# Side-chain swaps in a minibinder against a phage tail assembly protein

The target was a phage tail assembly protein from Burkholderiaceae.

Target sequence: MLDKSFFVSPEVVGKDVQLKDGSTHKLYFRRVSSYDYQRFLNCLRSPSIDDRGMAYHVLVAASLCDADGKAALSLEKAKDLEEGVLERLFAVALELNKRQEDEPGNA

Starting binder sequence: NDDEEMTEEEERKNERLSRVIRILVEHYVGQYRESLANGIRDPGVREVLEIIRDILKDYLRRARHNPELRAALEELLAAVEAALAQ

In silico complex, binder last:
Amino acid sequence: MLDKSFFVSPEVVGKDVQLKDGSTHKLYFRRVSSYDYQRFLNCLRSPSIDDRGMAYHVLVAASLCDADGKAALSLEKAKDLEEGVLERLFAVALELNKRQEDEPGNA
Amino acid sequence: NDDEEMTEEEERKNERLSRVIRILVEHYVGQYRESLANGIRDPGVREVLEIIRDILKDYLRRARHNPELRAALEELLAAVEAALAQ
């Protein structure tokens, strides 16, 4: 049995996300697995403009969750997000998923 | 085949993608520079910058006849290459 440190952290991070109508929503995000991160990168690598456009859907769907860490948005449903909302969620997911977390308070 | 000019629809999609690519460039260049300032070469961030660089080069090749798009992409590519040269 491999130690839990071999796997992505189950930590759920709460974020207050403001939409363009001014409302604020508490949403939850997780760090994604290496598998999902590679799916995101593979979308970016695609020669197809439509496939590249899926990259931020892939990362958002993999990172957005409920308070218990269960996926809150399927990739198919992510296609229905308003464009500005999707870009906002993508920016939050990016920030969470690119940090080198050996020193979480490092600033 | 890759020398084909983009259609109007492809230009609109490409403009939307350049907003995403700009978000990526600003974010990863910033984080890579920050990690280098802390004495850490971050291989994960570097990998993404290399992917973005290749995407930008491909888009520049495809946008040969759109000078406004080329100028925007060249700016982003220069930022990525400057960061990678560190």

All structures and binding outcomes described here were computed, and none was measured experimentally.

## Valine 20 to phenylalanine

Changing valine 20 to phenylalanine, in the binder's first helix, put the candidate far ahead of the starting design in the prediction. Valine had rested against the target's Tyr56 and Phe90. The ring kept those neighbors and also reached Leu86 and Glu87, perhaps filling this largely hydrophobic patch better. Farther along, binder Glu34 gained a salt bridge to target Lys98, and binder Ser35 a hydrogen bond to target Glu101, so the benefit may not have been purely local. This candidate became the parent sequence, the basis for further swaps.

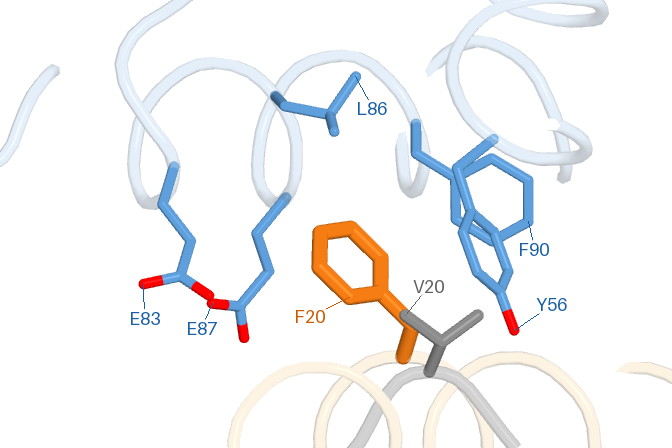
Valine 20 to phenylalanine, with the old side chain gray, the new one orange, and target residues including Tyr56, Leu86 and Phe90 blue. The close-ups each come from a single predicted structure, whose polar contacts are dashed; some don't hold up in repeat predictions, and the text doesn't count them.

## Glutamine 31 to tyrosine and isoleucine 55 to glutamine

Swapping glutamine 31 to tyrosine and isoleucine 55 to glutamine left the prediction about level, and the parent sequence stayed. Binder Tyr31 still lay against target Lys98 and Arg99 but lacked glutamine's hydrogen bond to the Arg99 backbone. In the second helix, Gln55 kept contact with target Leu44 and Arg52 and added a hydrogen bond to the Leu44 backbone. Gains and losses may have canceled.

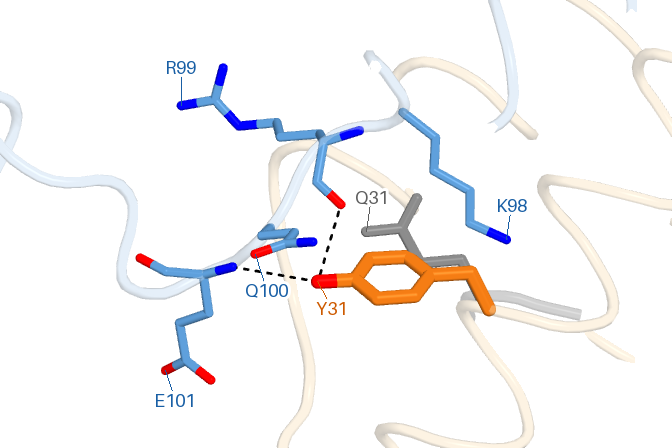
Glutamine 31 to tyrosine, beside target Lys98 and Arg99.

## Tyrosine 28 to leucine

With tyrosine 28 changed to leucine, the candidate came out behind in the prediction and was dropped. From the first helix, tyrosine had hydrogen-bonded to target Tyr37 and leaned on target Leu94. Leucine, shorter and without a hydroxyl, found no lasting partner, suggesting that hydrophobicity alone was insufficient here.

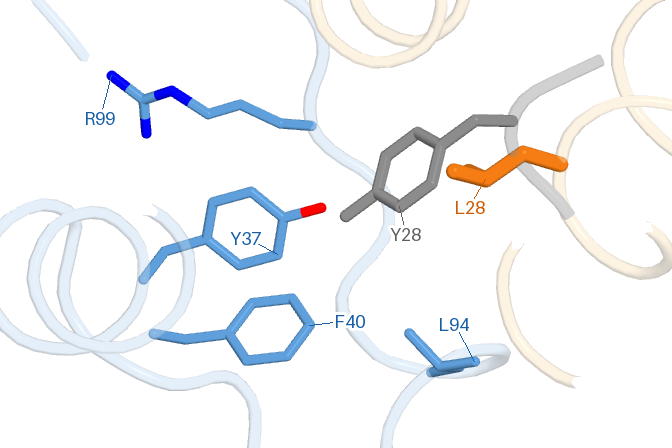
Tyrosine 28 to leucine, near target Tyr37, Phe40 and Leu94.

## Histidine 27 to glutamine and valine 45 to lysine

Histidine 27 to glutamine, paired with valine 45 to lysine, fell far behind the parent sequence in the prediction. Binder Gln27 retained histidine's contacts with target Leu94 and Lys98 and added hydrogen bonds to the backbone of Ala91 and Glu95. In the second helix, Val45 had packed against target Arg99, whereas lysine only grazed that region. Binder Gln31 also lost its hydrogen bond and Glu34 its salt bridge. A positive charge near target Lys98 and Arg99 may have been disruptive, but neither swap was tested alone. Both were discarded.

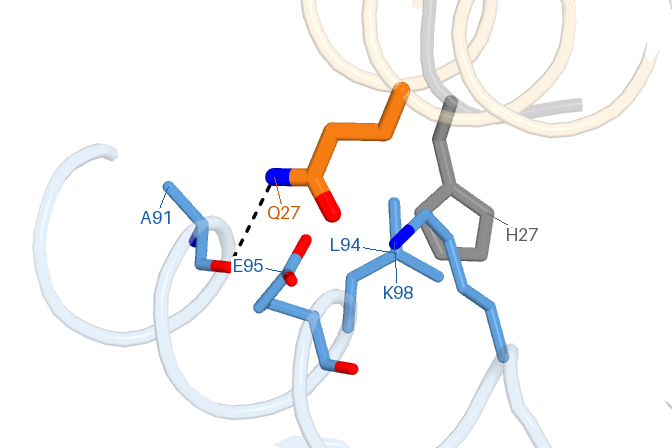
Histidine 27 to glutamine, with target Ala91, Leu94, Glu95 and Lys98.

## Phenylalanine 20 to histidine

The swap of phenylalanine 20 to histidine came out behind in the prediction. Histidine touched target Tyr56 and hydrogen-bonded to Glu87, but no longer met Leu86 or Phe90. The new polar contact apparently did not compensate for the other changes, although lost packing may not have been the whole cause. Phenylalanine was retained.

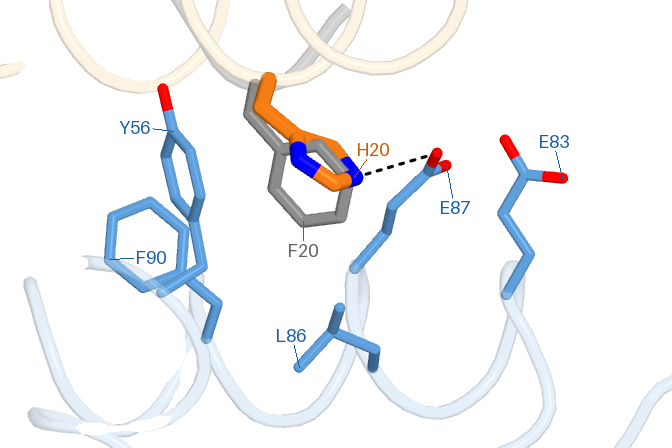
Phenylalanine 20 to histidine, among target Tyr56, Leu86, Glu87 and Phe90.

## Serine 35 to histidine

Changing serine 35 to histidine, late in the first helix, placed the candidate behind in the prediction, and it was set aside. The serine had hydrogen-bonded to target Glu101, while histidine made no persistent contact. Either the missing bond or the bulkier side chain could have mattered, and this candidate alone could not distinguish them.

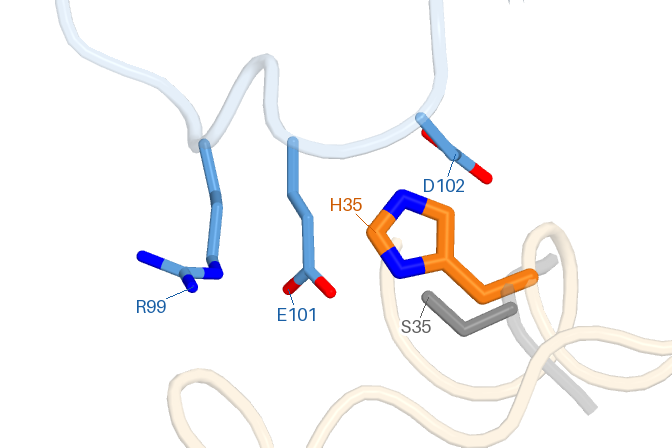
Serine 35 to histidine, near target Arg99, Glu101 and Asp102.

## Serine 35 to alanine

Serine 35 to alanine came out about even with the parent sequence in the prediction. Alanine also gave up the hydrogen bond to target Glu101, so that bond appeared dispensable. Histidine's setback more plausibly reflected difficulty accommodating its ring. The parent sequence kept serine.

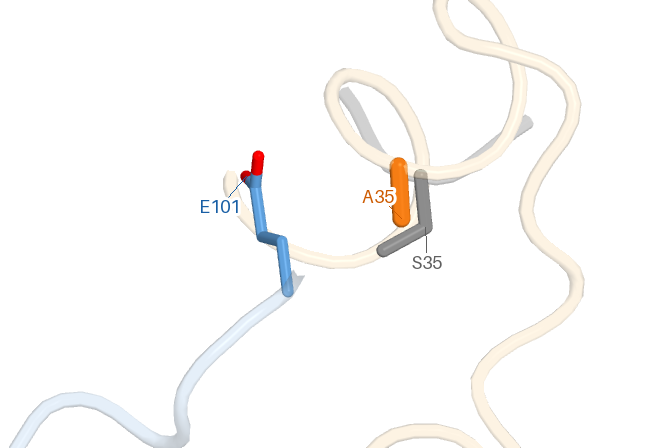
Serine 35 to alanine, beside target Glu101.

## Isoleucine 40 to valine and valine 48 to lysine

A candidate combining isoleucine 40 to valine with valine 48 to lysine finished far behind in the prediction and was rejected. Ile40, in a binder loop, had only brushed target Glu101, and valine lost that touch. Val48, in the second helix, had sat against target Leu41, whereas lysine merely skimmed target Tyr37. Placing a charge at a hydrophobic contact seemed the likelier cause, though the pairing left this unproven.

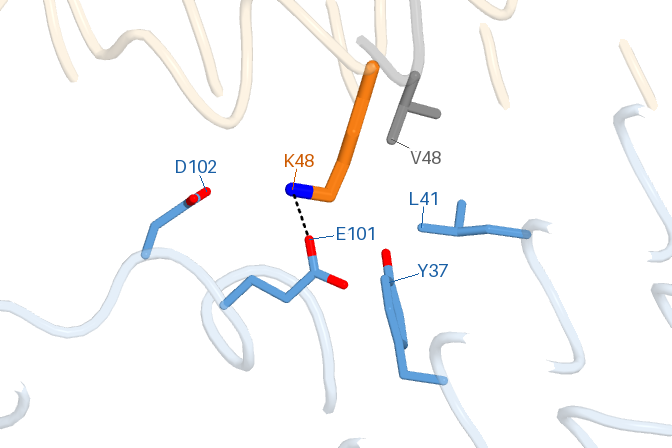
Valine 48 to lysine, with target residues including Tyr37 and Leu41.

## Arginine 16 to histidine and histidine 27 to phenylalanine

Together, arginine 16 to histidine and histidine 27 to phenylalanine came out behind in the prediction. At binder position 16, a salt bridge to target Glu83 gave way to a hydrogen bond. Binder Phe27 kept contact with target Leu94 and Lys98 and added Glu95, while the salt bridge from binder Glu34 to Lys98 disappeared. Weaker charge pairing may have outweighed the extra packing, but the swaps' effects could not be separated. Neither was kept.

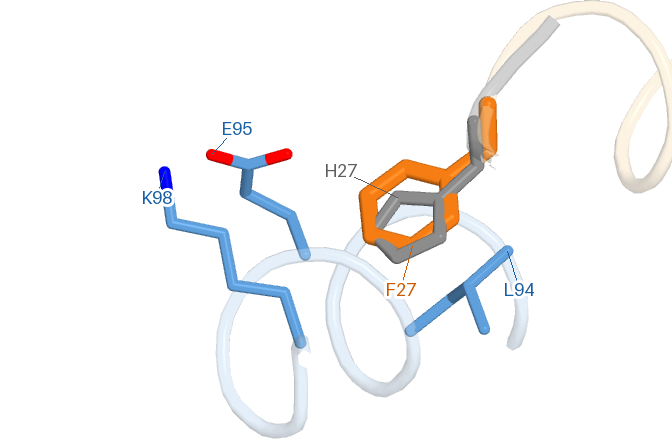
Histidine 27 to phenylalanine, beside target Leu94, Glu95 and Lys98.

## Leucine 17 to glutamine and asparagine 38 to arginine

Swapping leucine 17 to glutamine and asparagine 38 to arginine, both in the first helix, moved the candidate ahead in the prediction. Leucine had packed against target Ile49, which glutamine scarcely reached. Arginine, however, turned asparagine's faint contact with target Glu101 into a salt bridge. That charge pair offered a plausible explanation, although neither swap was isolated. Both entered the parent sequence.

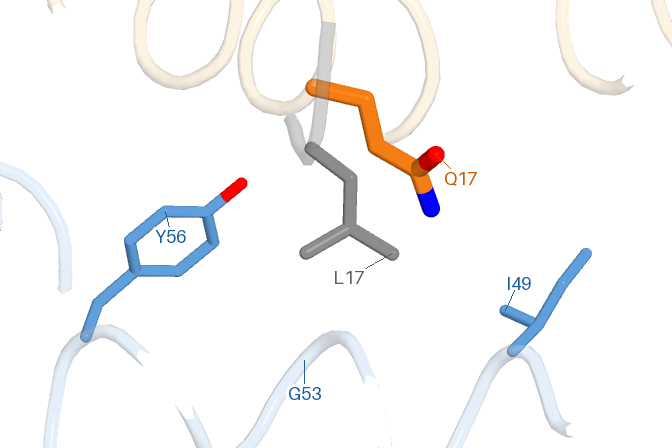
Leucine 17 to glutamine, near target Ile49, Gly53 and Tyr56.

## Tyrosine 28 to isoleucine

The prediction put tyrosine 28 to isoleucine behind the updated parent sequence, so tyrosine stayed. Isoleucine made only glancing contact with target Tyr37 and Leu94, and binder Ser35 and Arg38 lost their bonds to target Glu101. As with leucine, an aliphatic side chain seemed unable to replace tyrosine's combination of reach and hydrogen bonding.

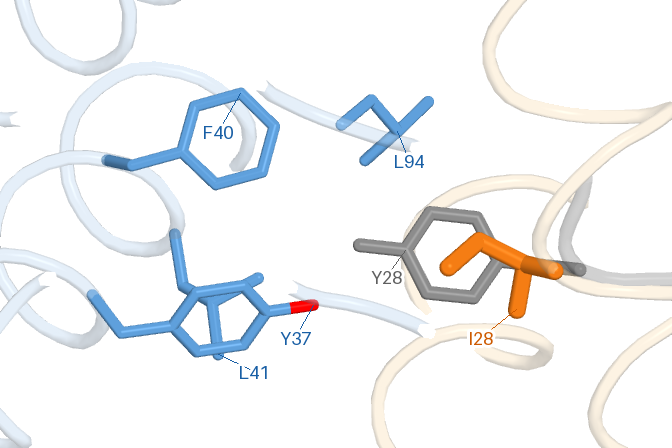
Tyrosine 28 to isoleucine, with target Tyr37, Phe40, Leu41 and Leu94.

## Leucine 24 to lysine and tyrosine 28 to glutamine

Leucine 24 to lysine, combined with tyrosine 28 to glutamine, landed far behind in the prediction and was not carried forward. The binder could not be placed reliably on the target, leaving its new contacts unknown. Binder Leu24 had nestled among target Leu44, Tyr56 and Phe90, where burying a charge would probably be costly. Losing Tyr28, already unfavorable in other candidates, may have compounded the damage.

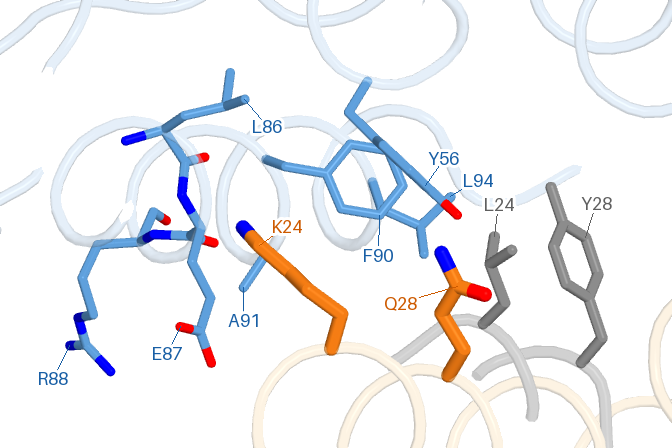
Leucine 24 to lysine and tyrosine 28 to glutamine, overlaid on the parent sequence's pose near target Tyr56, Phe90 and Leu94.

## Asparagine 14 to alanine

With asparagine 14 changed to alanine, the candidate came out ahead in the prediction and became the parent sequence. Asparagine had made no stable contact, and alanine only brushed target Ile49. Nearby, however, binder Lys13 gained packing against Ile49, while binder Gln17 hydrogen-bonded to the Ile49 backbone and met target Gly53. Alanine favors helices more than asparagine does, so it may have helped by steadying this stretch of the first helix.

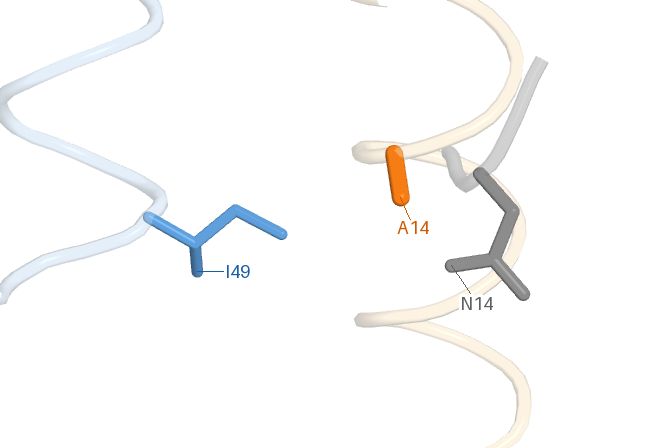
Asparagine 14 to alanine beside target Ile49, with the old binder overlaid on the new pose.

## Arginine 19 to tyrosine and isoleucine 51 to leucine

Arginine 19 to tyrosine with isoleucine 51 to leucine made little difference to the prediction, and neither was adopted. Binder Arg19 had formed salt bridges with target Glu83 and Glu87, whereas tyrosine just grazed Glu87. In the second helix, leucine preserved isoleucine's packing against target Leu44 and Arg45. The salt bridges may have contributed little, as is common when water competes for the charges, unless leucine offset their loss.

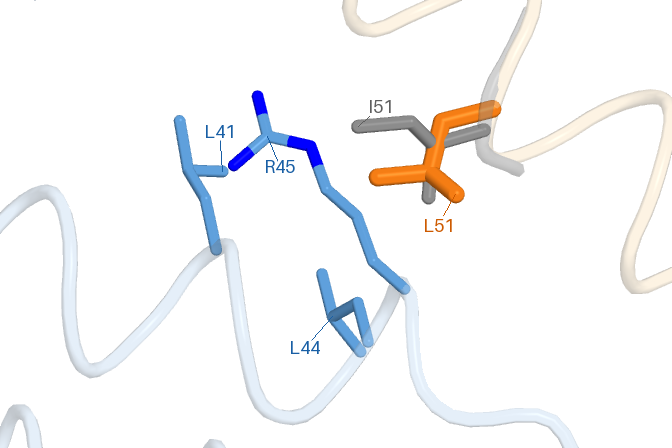
Isoleucine 51 to leucine, beside target Leu41, Leu44 and Arg45.

## Glutamine 17 to alanine and arginine 41 to isoleucine

The candidate carrying glutamine 17 to alanine and arginine 41 to isoleucine fell behind in the prediction and was dropped. Alanine lost glutamine's hydrogen bond to the target's Ile49 backbone and its contact with Gly53. Binder position 41, in a loop, had no lasting target partner before or after. The contacts thus pointed toward position 17, though an indirect effect through the loop remained possible.

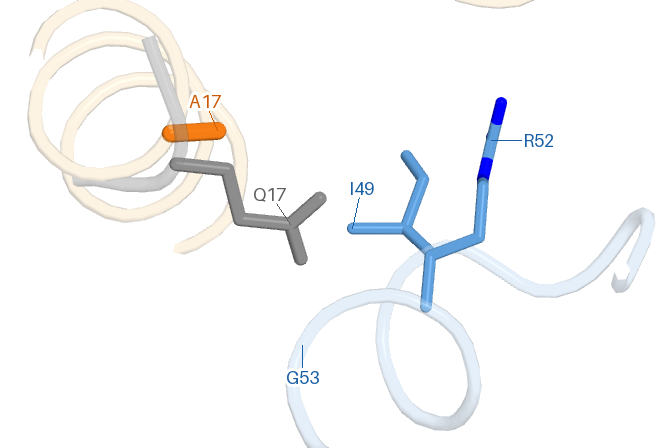
Glutamine 17 to alanine, near target Ile49, Arg52 and Gly53.

## Glutamate 26 to asparagine and proline 67 to arginine

Changing glutamate 26 to asparagine and proline 67 to arginine produced roughly a tie in the prediction. These positions, in the binder's first and third helices, did not engage the target in either form, which probably explained their tolerance. The parent sequence was unchanged.

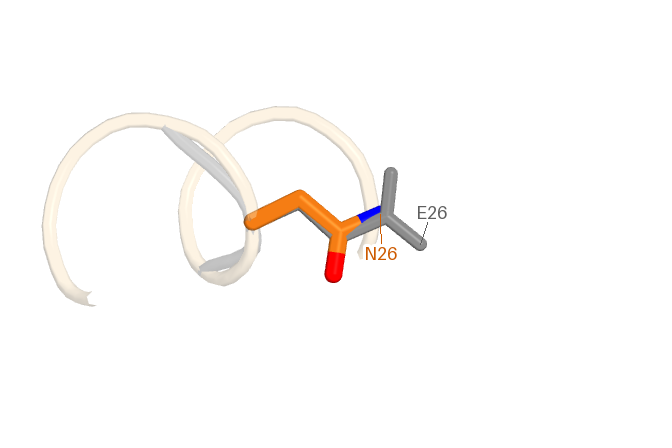
Glutamate 26 to asparagine, with no target residue near enough to show.

## Phenylalanine 20 to asparagine

Phenylalanine 20 to asparagine came out about level in the prediction, and phenylalanine stayed. Asparagine kept contact with target Tyr56 and Phe90 but gave up Glu83, Leu86 and Glu87. The contacts did not explain the result, since valine had touched the same residues and fared far worse than phenylalanine. The parent sequence had since changed elsewhere, but a simple rule that this position needed a large ring did not hold.

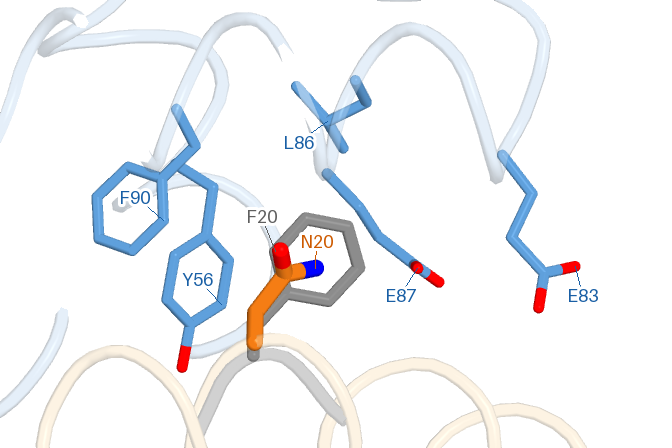
Phenylalanine 20 to asparagine, among target Tyr56, Leu86, Glu87 and Phe90.

## Glycine 44 to alanine

Glycine 44 to alanine, early in the second helix, left the candidate neither clearly ahead nor behind in the prediction, and it was not retained. Glycine's marginal contact with target Arg99 vanished, and binder Asp42 came near the similarly charged target Glu101. These changes were apparently minor, or were balanced by alanine's preference for helices.

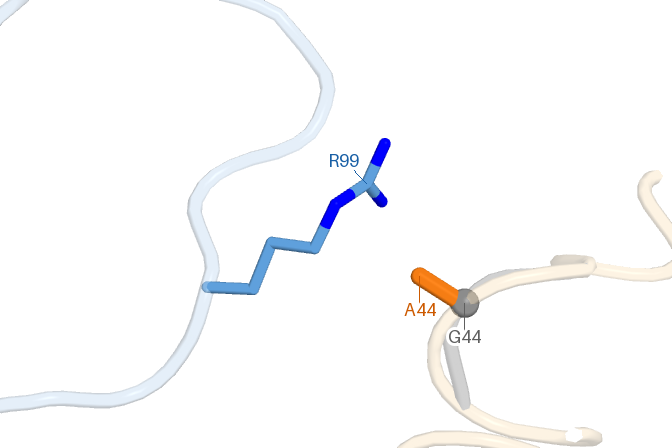
Glycine 44 to alanine, near target Arg99.

## The resulting design and the target's preferences

The best design combined valine 20 to phenylalanine, leucine 17 to glutamine, asparagine 38 to arginine and asparagine 14 to alanine. It came out far ahead of the starting binder in the prediction, with a confidently modelled interface.

Final binder sequence: NDDEEMTEEEERKAERQSRFIRILVEHYVGQYRESLARGIRDPGVREVLEIIRDILKDYLRRARHNPELRAALEELLAAVEAALAQ

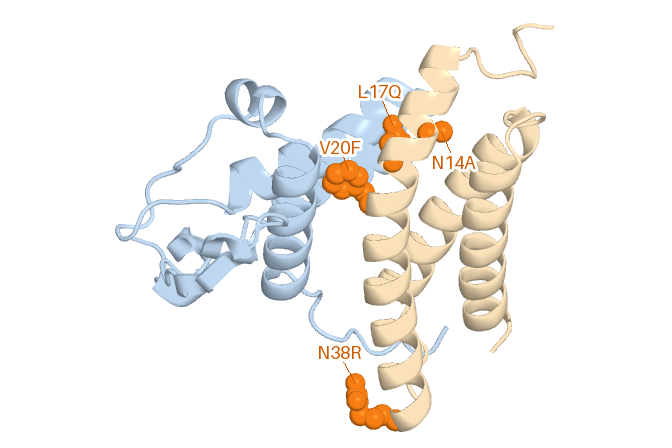
The whole final complex, with the target pale blue, the binder pale orange and side chains that differ from the start as orange spheres.

The predictions favored a first helix presenting a hydrophobic face, with Phe20, Ile23 and Leu24 covering the target surface around Tyr56 and Phe90. Phenylalanine outperformed valine and histidine at position 20, although asparagine roughly matched it in a later parent sequence. Position 28 favored tyrosine, which reached target Tyr37 and Leu94. On the second helix, nonpolar Val48, Ile51 and Ile55 covered the area around target Leu41 and Leu44, with leucine at 51 and glutamine at 55 tolerated in paired swaps.

Around this core, the predictions favored alanine at binder position 14 and a small residue at 35. Paired swaps also supported, less directly, a hydrogen-bonding glutamine at 17, histidine at 27, and arginines at 16 and 38 facing target Glu83 and Glu101. The choices to avoid were aliphatic replacements for Tyr28, histidine at 20 or 35, and probably lysine at 24, 45 or 48, each of which appeared in a paired candidate that came out far behind in the prediction.